Mutating an antibody Fv against a Streptomyces DUF6881 domain-containing protein

Target, the DUF6881 domain-containing protein: MRYWKVRWHHEFAEEPIAIYSEIGPDDYETRRVEEFGDGRLGWADQDREHGGTSLAYTEFGDIEEVREQPEFSALVITEREFDAVWRRAVESS

Starting Fv, numbered sequentially along each chain: VH: QVQLVQSGAEVKKPGASVKVSCKAFGYSSAIPLSHWVRQAPGQGLEWVGWINIIRGKTNYAQKFQGRVTMTRDTSISTAYMELSRLRSDDTAVYYCARIFWTSNRFNIWGQGTMVTVSS VL: DIQMTQSPSSVSASVGDRVTIACRASESRRNSLNWYQQRPGKAPQLLIYAASNLYSGVPSRFSGSGSGTDFTLTINSLQPEDFATYYCQQAYKVPFTFGGGTKLEIK

This is the structural model for those sequences.
């Protein structure tokens, strides 16, 4: 399992400003939390979706490819860090 | 603001190939997936496939497998869709659409490219 | 593939009317359904995502509802600029599939 936090620098009100991903061994996302500019959290797993958030439908690839795009700032995070934001998202729904 | 500009209309004979381009302007480098959707005259929307602009990976609808090829040139922020062995029922407007990172909604569309296949 | 059935195929209505368009998915999945407006000679434009979320800049007379397999788009006070064709799209998994469209004619 790999865990990413991707900050997305933009001015679109309806797009997330941070995307947290749990990425499985097959390189596909298995859980996601999206943070919006107003603090709202959307979330999804393989069975459930909340707040307009859904899982990716393509593999994630190399985090360095994301970092090369000027609109994004991407970090590898821990499972503990991901689980903290996941619990907050699910409990606030 | 992101804008997608497609190549001009094409008239082709059956059996030929066509290659449509889709160039992105603005901060389009942040949008790695380029989807292609077509619309025959008077008909609905039909998904053709996608290309990941960064990685070059493709996914095609089964109907087009073996006839469609999607490519890109990252140096000019351009995606391409080539359809071979054209038939009269390939006559359609071909749209490119970009999706924000790992999203599933098409909020940015090109203007469309009319491809007419006639003998 | 998820099949999308959209009804009616066309509707004729007056300015000020309330119009409702239905969309049905062949599989009960989620709220991953989008609505698009396509004006004549133009590319489609996103109206509603995730069944009920209004996209930025879309007038509040548009609303979406439903979940699972059954979804609706509602226009509460039809305006002349709403003359267009409307498409639903399942957005849960590729291949993304569209409803057959609903052509809205305004008198």
């Amino acid at each position: 399992m790999r865990y990413w936090k991707v900050r997305w620098h933009h001015e679109f009100a309806e797009e997330p400003i941070a995307i947290y991903s749990e990425i499985g061994p097959d390189d596909y996302e298995t859980r996601r939390v999206e943070e919006f500019g107003d603090g709202r959290l959307g979330w999804a797993d393989q069975d459930r979706e909340h707040g307009g958030t859904s899982l990716a439908y393509t593999e994630f690839g190399d985090i360095e490819e994301v970092r090369e795009q000027p609109e994004f700032s991407a970090l590898v995070i821990t499972e503990r860090e991901f689980d903290a934001v996941w619990r907050r998202a699910v409990e606030s729904s | 603001q992101v804008q997608l500009v497609q190549s001009g209309a094409e008239v082709k004979k059956p059996g030929a190939s066509v290659k449509v381009s889709c160039k992105a302007f603005g901060y389009s480098s942040a949008i790695p997936l380029s989807h292609w959707v077509r619309q025959a005259p008077g008909q609905g929307l039909e998904w053709v496939g996608w290309i990941n602009i960064i990685r070059g990976k493709t996914n095609y609808a089964q109907k087009f497998q073996g006839r469609v090829t999607m490519t890109r040139d990252t140096s000019i922020s351009t995606a391409y869709m080539e359809l071979s062995r054209l038939r009269s029922d390939d006559t359609a407007v071909y749209y490119c659409a970009r999706i924000f990172w790992t999203s599933n909604r098409f909020n940015i569309w090109g203007q469309g490219t009319m491809v007419t296949v006639s003998s | 593939d998820i099949q999308m059935t959209q009804s009616p195929s066309s509707v004729s209505a007056s300015v000020g009317d309330r119009v409702t368009i239905a969309c049905r998915a062949s599989e009960s999945r989620r709220n991953s359904l989008n609505w698009y407006q396509q004006r004549p000679g133009k590319a489609p434009q996103l109206l509603i995502y995730a069944a009920s979320n209004l996209y930025s800049g879309v007038p509040s007379r548009f609303s979406g509802s439903g979940s699972g397999t059954d979804f609706t788009l509602t226009i509460n006070s039809l305006q002349p600029e709403d003359f267009a064709t409307y498409y639903c799209q399942q957005a849960y998994k590729v291949p993304f599939t569209f409803g057959g469209g609903t052509k809205l004619e305004i008198k």

All structures and binding outcomes here are computed rather than measured.

Round 1. Problem: Do I to T at VH position 99 and N to Y at VL position 53 damage the interface? Solution: No, they likely benefit binding, and this variant becomes the working design. VL N53 only grazes target G52, whereas tyrosine lies against G51 and G52, plausibly because glycines leave backbone exposed for a ring. VH T99 has less contact with target Y57 than isoleucine does. Neither mutation is tested alone.

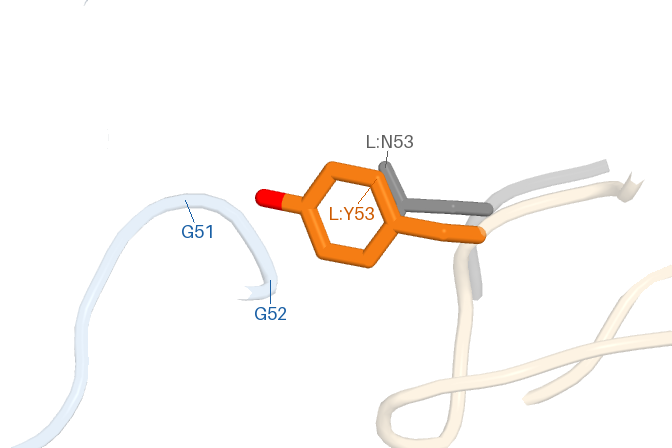
VL N to Y at position 53 beside target G51 and G52, with the old side chain gray, the new one orange and target residues blue. Dashes in these pictures mark polar contacts in a single prediction; a bond that most other predictions lack is treated as absent in the text.

Round 2. Problem: Where does F to R at VH position 100 stand relative to the working design? Solution: Behind it in predicted binding. Phenylalanine rests against target W8, F12 and E15. Arginine keeps W8 and forms salt bridges with E15 and E34, but loses F12 and approaches the positive R32. Lost aromatic packing and repulsion probably outweigh the bridges.

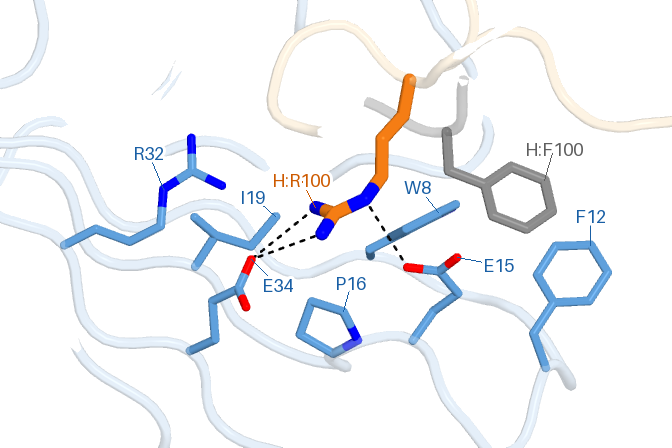
VH F to R at position 100 among target W8, F12, E15, R32 and E34.

Round 3. Problem: Label T to W at VH position 99 with F to Y at VL position 96 as gain, loss or neutral. Solution: A large predicted loss. Beforehand, VL F96 packs against target Y57 and VH T99 brushes it. The variant cannot be placed reliably, so crowding by the larger side chains is only a guess.

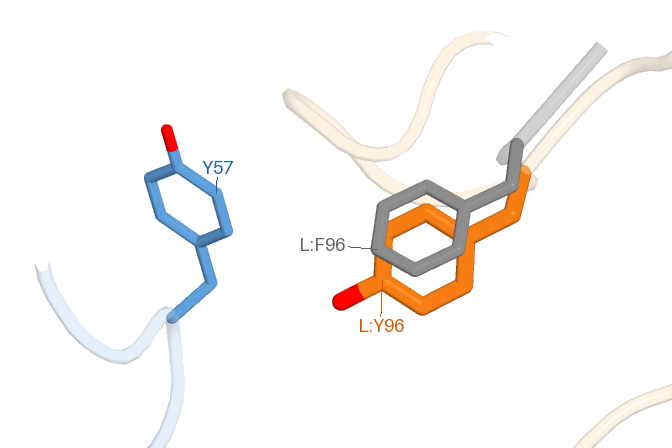
VL F to Y at position 96, with target Y57.

Round 4. Problem: With L to K at VH position 33 and Y to V at VL position 92, is binding stronger or weaker? Solution: Neither; it is predicted to be comparable, and the working design stays. Lysine preserves leucine's contact with target Y57 and adds a hydrogen bond to T58, without net benefit. Neither residue at VL position 92 engages the target steadily.

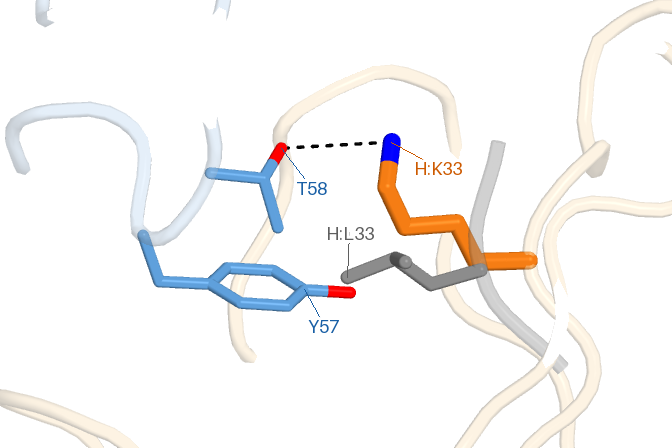
VH L to K at position 33 beside target Y57 and T58.

Round 5. Problem: Do L to Y at VH position 33 and I to T at VH position 54 harm the interface? Solution: No, binding likely holds, though neither is kept. Tyrosine trades packing against target Y57 for packing and a hydrogen bond at T58. Threonine gives up target E65 and only skims Q69, so the effects may cancel.

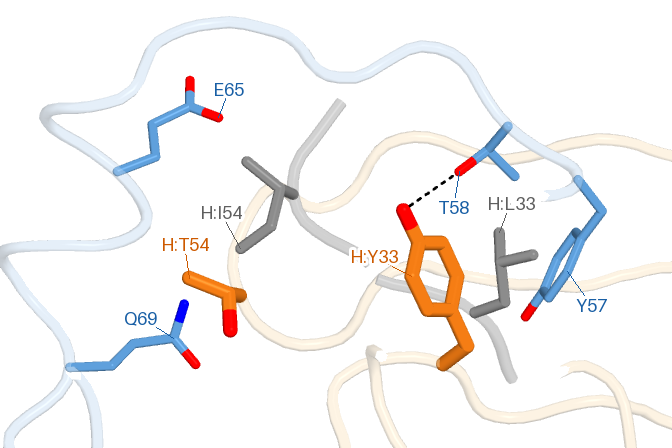
VH L to Y at position 33 and I to T at position 54, with target Y57, T58, E65 and Q69.

Round 6. Problem: Where do S to M at VH position 103 and N to S at VH position 107 leave binding? Solution: Predicted level with the working design, which stays. VH position 103 goes from brushing target Y57 to packing against P16, perhaps offsetting the loss of VH N107's hydrogen bond to target E15.

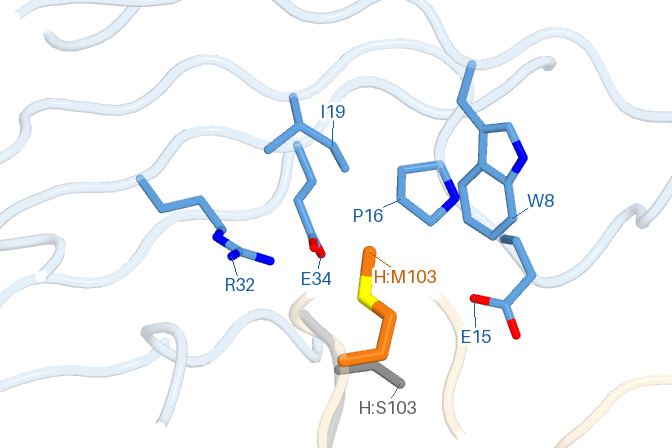
VH S to M at position 103 near target W8, E15 and P16.

Round 7. Problem: Is A to S at VH position 30 with R to N at VH position 105 a gain, a loss or neutral? Solution: A predicted loss. Serine retains alanine's contact with target Q69 and adds a hydrogen bond to E71, but asparagine forfeits arginine's salt bridge to E15. The missing bridge is the likelier cause, though it is not isolated.

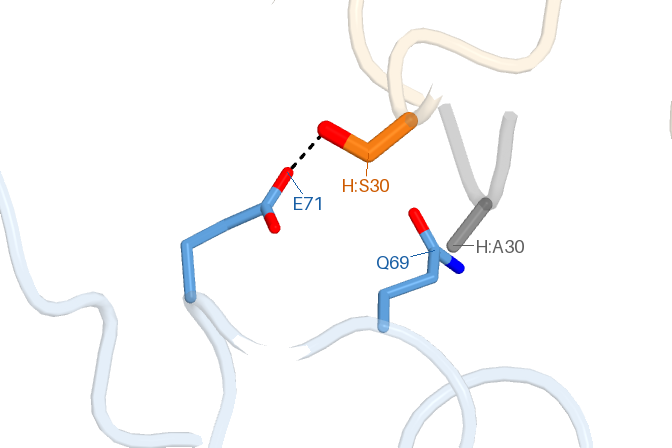
VH A to S at position 30 near target Q69 and E71, with the old binder overlaid on the new pose.

Round 8. Problem: Do P to Y at VH position 32 and N to L at VL position 31 make a stronger or weaker binder? Solution: Stronger, by prediction, and both join the working design. VL N31 hardly reaches target E49, while leucine packs against it and makes a backbone hydrogen bond. VH position 32 has no steady contact before or after, but nearby VH S29 and A30 gain hydrogen bonds to target E71, suggesting a loop adjustment. Either mutation could contribute.

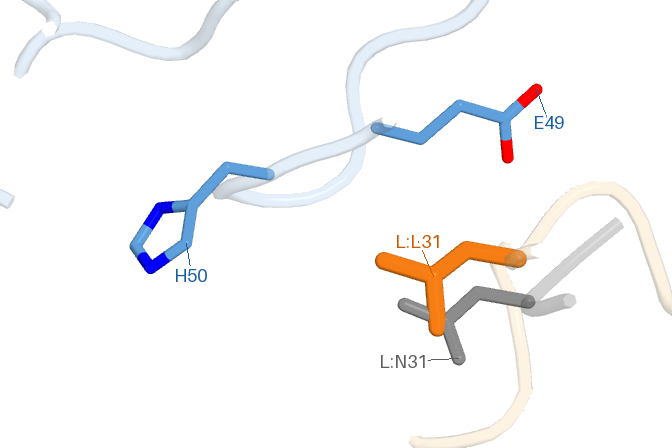
VL N to L at position 31 beside target E49 and H50.

Round 9. Problem: Do T to E at VH position 102 and R to M at VL position 30 damage the interface? Solution: No, binding likely holds, but neither is adopted. Glutamate exchanges threonine's hydrogen bond to target R32 for one to T58 and touches A56. Methionine keeps arginine's contact with target E49 and adds D47 and R48. The trades appear to balance.

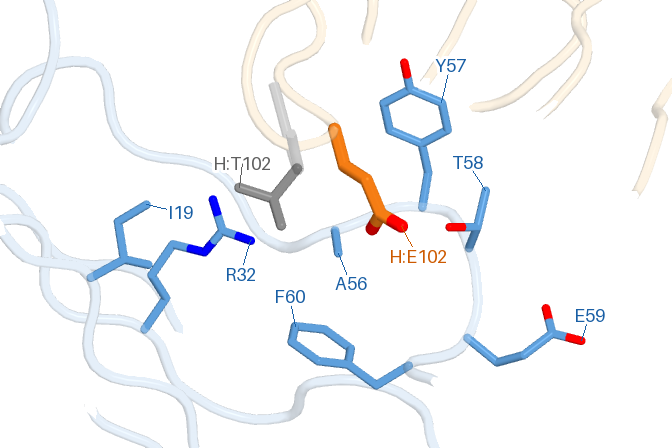
VH T to E at position 102 among target R32, A56, T58 and F60.

Round 10. Problem: Where does A to H at VL position 50 with Y to Q at VL position 53 stand? Solution: Behind the working design, as modelled. Histidine keeps alanine's contact with target G52 and adds hydrogen bonds to E49 and the backbone of G52 and T53. Glutamine, however, loses tyrosine's packing across target G51 and G52. Either the lost ring or histidine's bulk may be responsible.

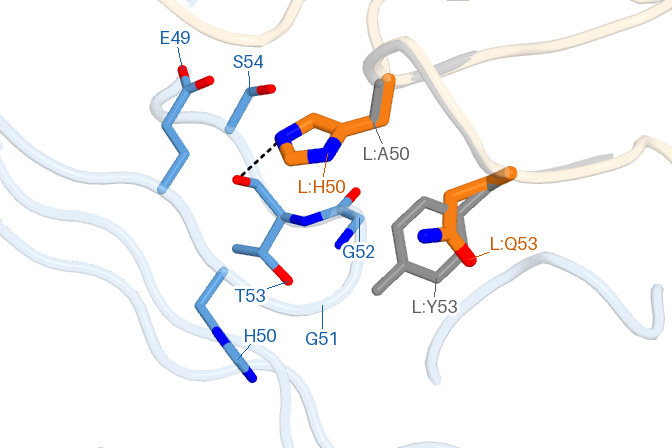
VL A to H at position 50 and Y to Q at position 53 along target E49 through S54.

Round 11. Problem: Label A to I at VH position 30 with Y to R at VL position 92 as gain, loss or neutral. Solution: Neutral in prediction, and not retained. Isoleucine keeps target W8 and E71 while exchanging F72 for F12. Arginine replaces a glancing contact at target Y57 with a hydrogen bond to the Q46 backbone. VL L31 and S32 lose backbone hydrogen bonds to target E49, possibly offsetting this.

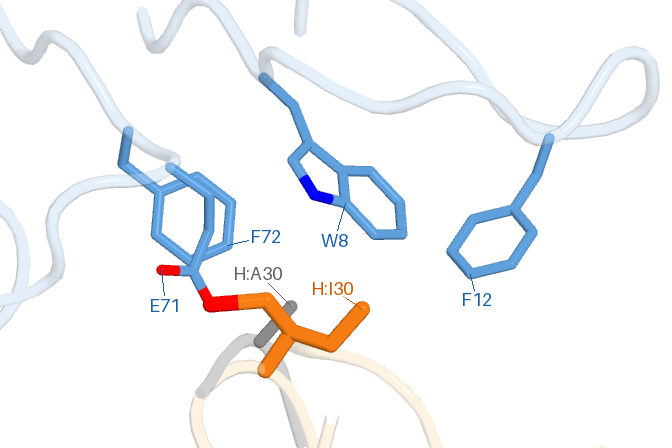
VH A to I at position 30 among target W8, F12, E71 and F72.

Round 12. Problem: Would H to W at VH position 35 strengthen or weaken binding? Solution: It is predicted to weaken it. Histidine both packs against target Y57 and hydrogen-bonds to it. Tryptophan makes no lasting contact, and VH T99 also loses its hydrogen bond to that tyrosine, suggesting the larger ring fits poorly.

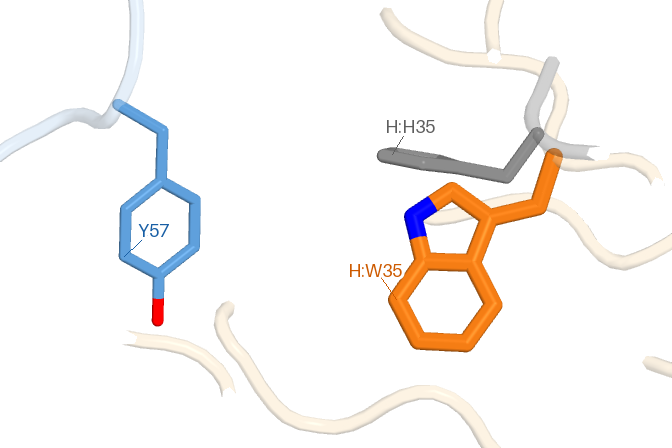
VH H to W at position 35, with target Y57.

Round 13. Problem: Do A to L at VH position 30 and Y to H at VL position 55 hurt the interface? Solution: No, binding likely holds, and the working design is unchanged. Histidine reproduces tyrosine's packing and hydrogen bond with target E14. Leucine loses alanine's contacts with target W8, E71 and F72 and merely grazes Q69. The contacts do not explain why this is tolerated.

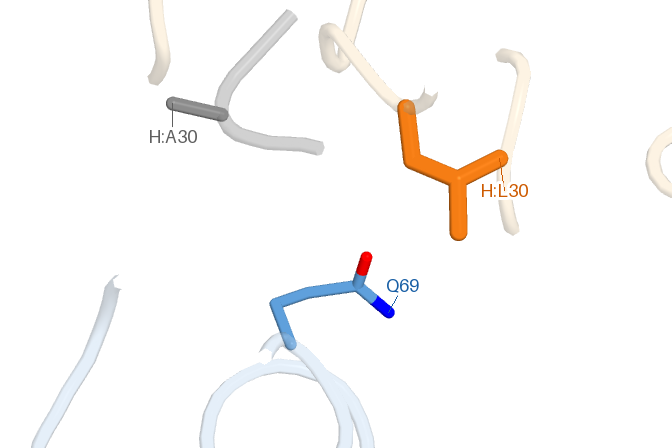
VH A to L at position 30 near target Q69, with the old binder overlaid on the new pose.

Round 14. Problem: Where does L to G at VH position 33 stand against the working design? Solution: Ahead in predicted binding, and it is carried forward. Glycine gives up most of leucine's contact with target Y57, but VH W50 now packs against that ring. VL S32 and Y49 also gain hydrogen bonds to target S54 and E14, respectively. Since lysine and tyrosine here bring no gain in their pairings, removing the side chain may let neighbours settle closer.

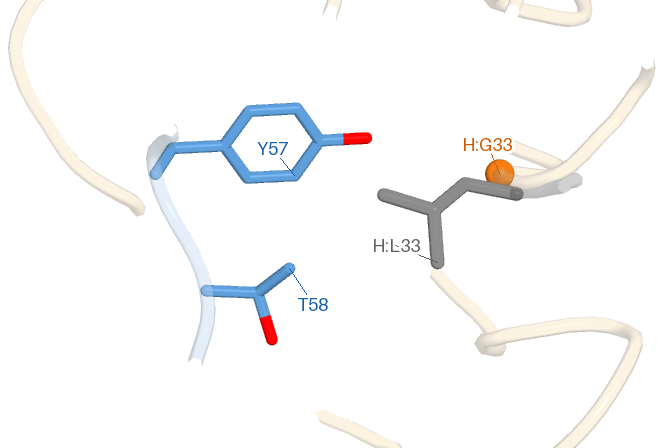
VH L to G at position 33 beside target Y57 and T58.

Round 15. Problem: Is S to E at VL position 32 with A to H at VL position 50 a gain, a loss or neutral? Solution: A computed loss. Serine hydrogen-bonds to target E49 and S54. Glutamate keeps only the S54 bond and puts a negative charge beside E49, probably repelling it. Histidine adds contacts with target E49 and S54, yet may share the blame.

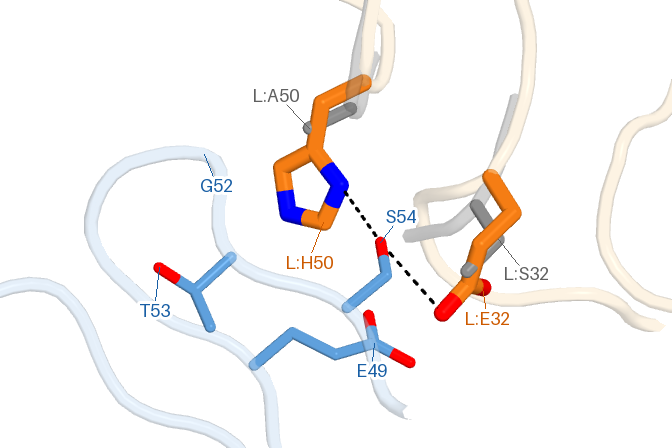
VL S to E at position 32 and A to H at position 50 near target E49, G52 and S54.

Round 16. Problem: With T to D at VH position 102 and A to H at VL position 50, is the binder stronger or weaker? Solution: Far weaker, by prediction. Aspartate turns threonine's hydrogen bond with target R32 into a salt bridge but loses packing against A56 and F60, and VH W101 also loses target F60. Histidine spreads onto target E49 and T53. Lost packing may matter, but glutamate at VH position 102 is tolerated in round 9, and every variant with VL H50 falls behind, so the cause is unresolved.

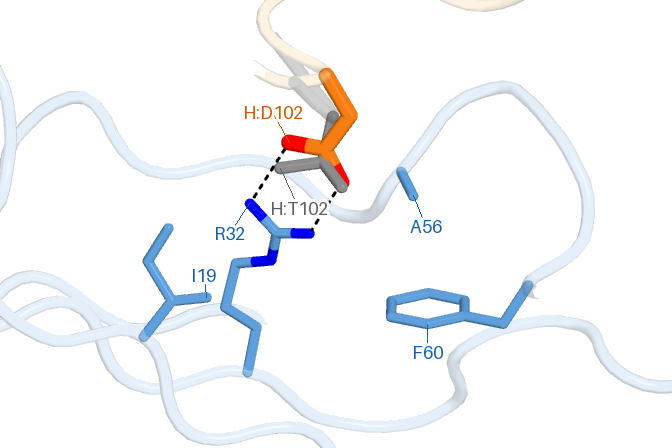
VH T to D at position 102 among target I19, R32, A56 and F60.

Round 17. Problem: Do A to T at VH position 30 and I to L at VH position 54 damage the interface? Solution: No, binding likely holds, and neither is kept. Threonine swaps alanine's packing against target W8 for a hydrogen bond to Q69, apparently an even trade. Leucine rests against target E65, as isoleucine does.

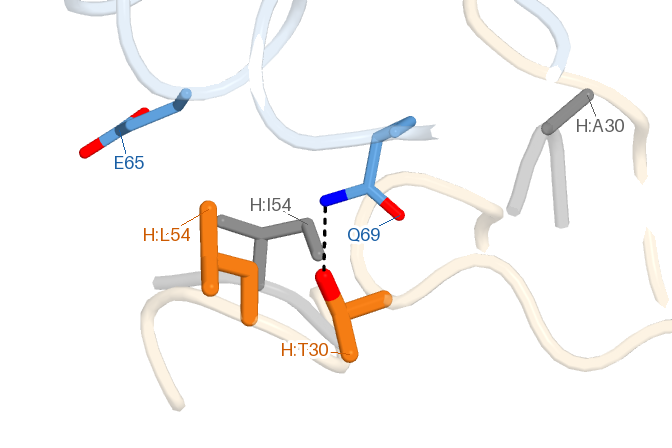
VH A to T at position 30 and I to L at position 54 near target E65 and Q69, with the old binder overlaid on the new pose.

The best design comes from round 14 and is predicted to bind far better than the start, with a confidently modelled interface. It carries the new residues VH Y32, G33 and T99, and VL L31 and Y53.

Final sequence: VH: QVQLVQSGAEVKKPGASVKVSCKAFGYSSAIYGSHWVRQAPGQGLEWVGWINIIRGKTNYAQKFQGRVTMTRDTSISTAYMELSRLRSDDTAVYYCARTFWTSNRFNIWGQGTMVTVSS VL: DIQMTQSPSSVSASVGDRVTIACRASESRRLSLNWYQQRPGKAPQLLIYAASYLYSGVPSRFSGSGSGTDFTLTINSLQPEDFATYYCQQAYKVPFTFGGGTKLEIK

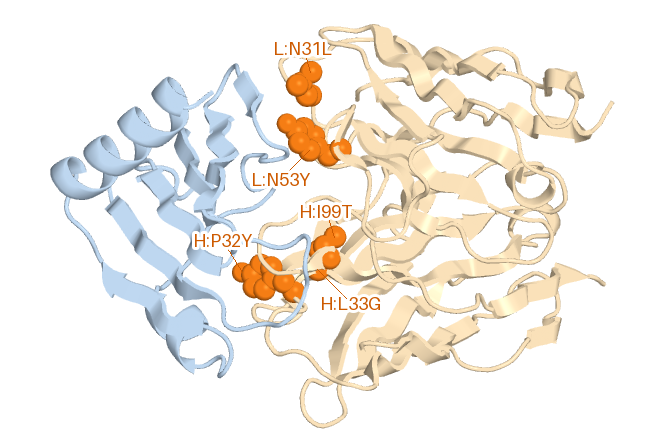
The final complex, with the target pale blue, the binder pale orange and side chains that differ from the start as orange spheres.

The predictions favor surrounding target Y57 with hydrogen bonds from VH H35 and T99 and rings from VH W50 and VL F96, with glycine at VH position 33. They favor aromatic VH F100 against target W8 and F12, while the unmutated VH W101 meets hydrophobic target residues including F60, V66 and F72. VH T102 combines packing with a hydrogen bond to target R32, and positive VH R105, R55 and K57 pair with target E15, E65 and E59. In VL, the favored set is L31 and a small, polar S32 at target E49, with a small A50 and aromatic Y53 at the target's glycine pair. VH position 30 tolerates several side chains.

The predictions disfavor arginine at VH position 100 and tryptophan at VH position 35. Paired mutations also caution against VH W99 with VL Y96, against VH D102 or N105, and against VL E32, H50 or Q53. Extra hydrogen bonds or salt bridges do not by themselves ensure better predicted binding.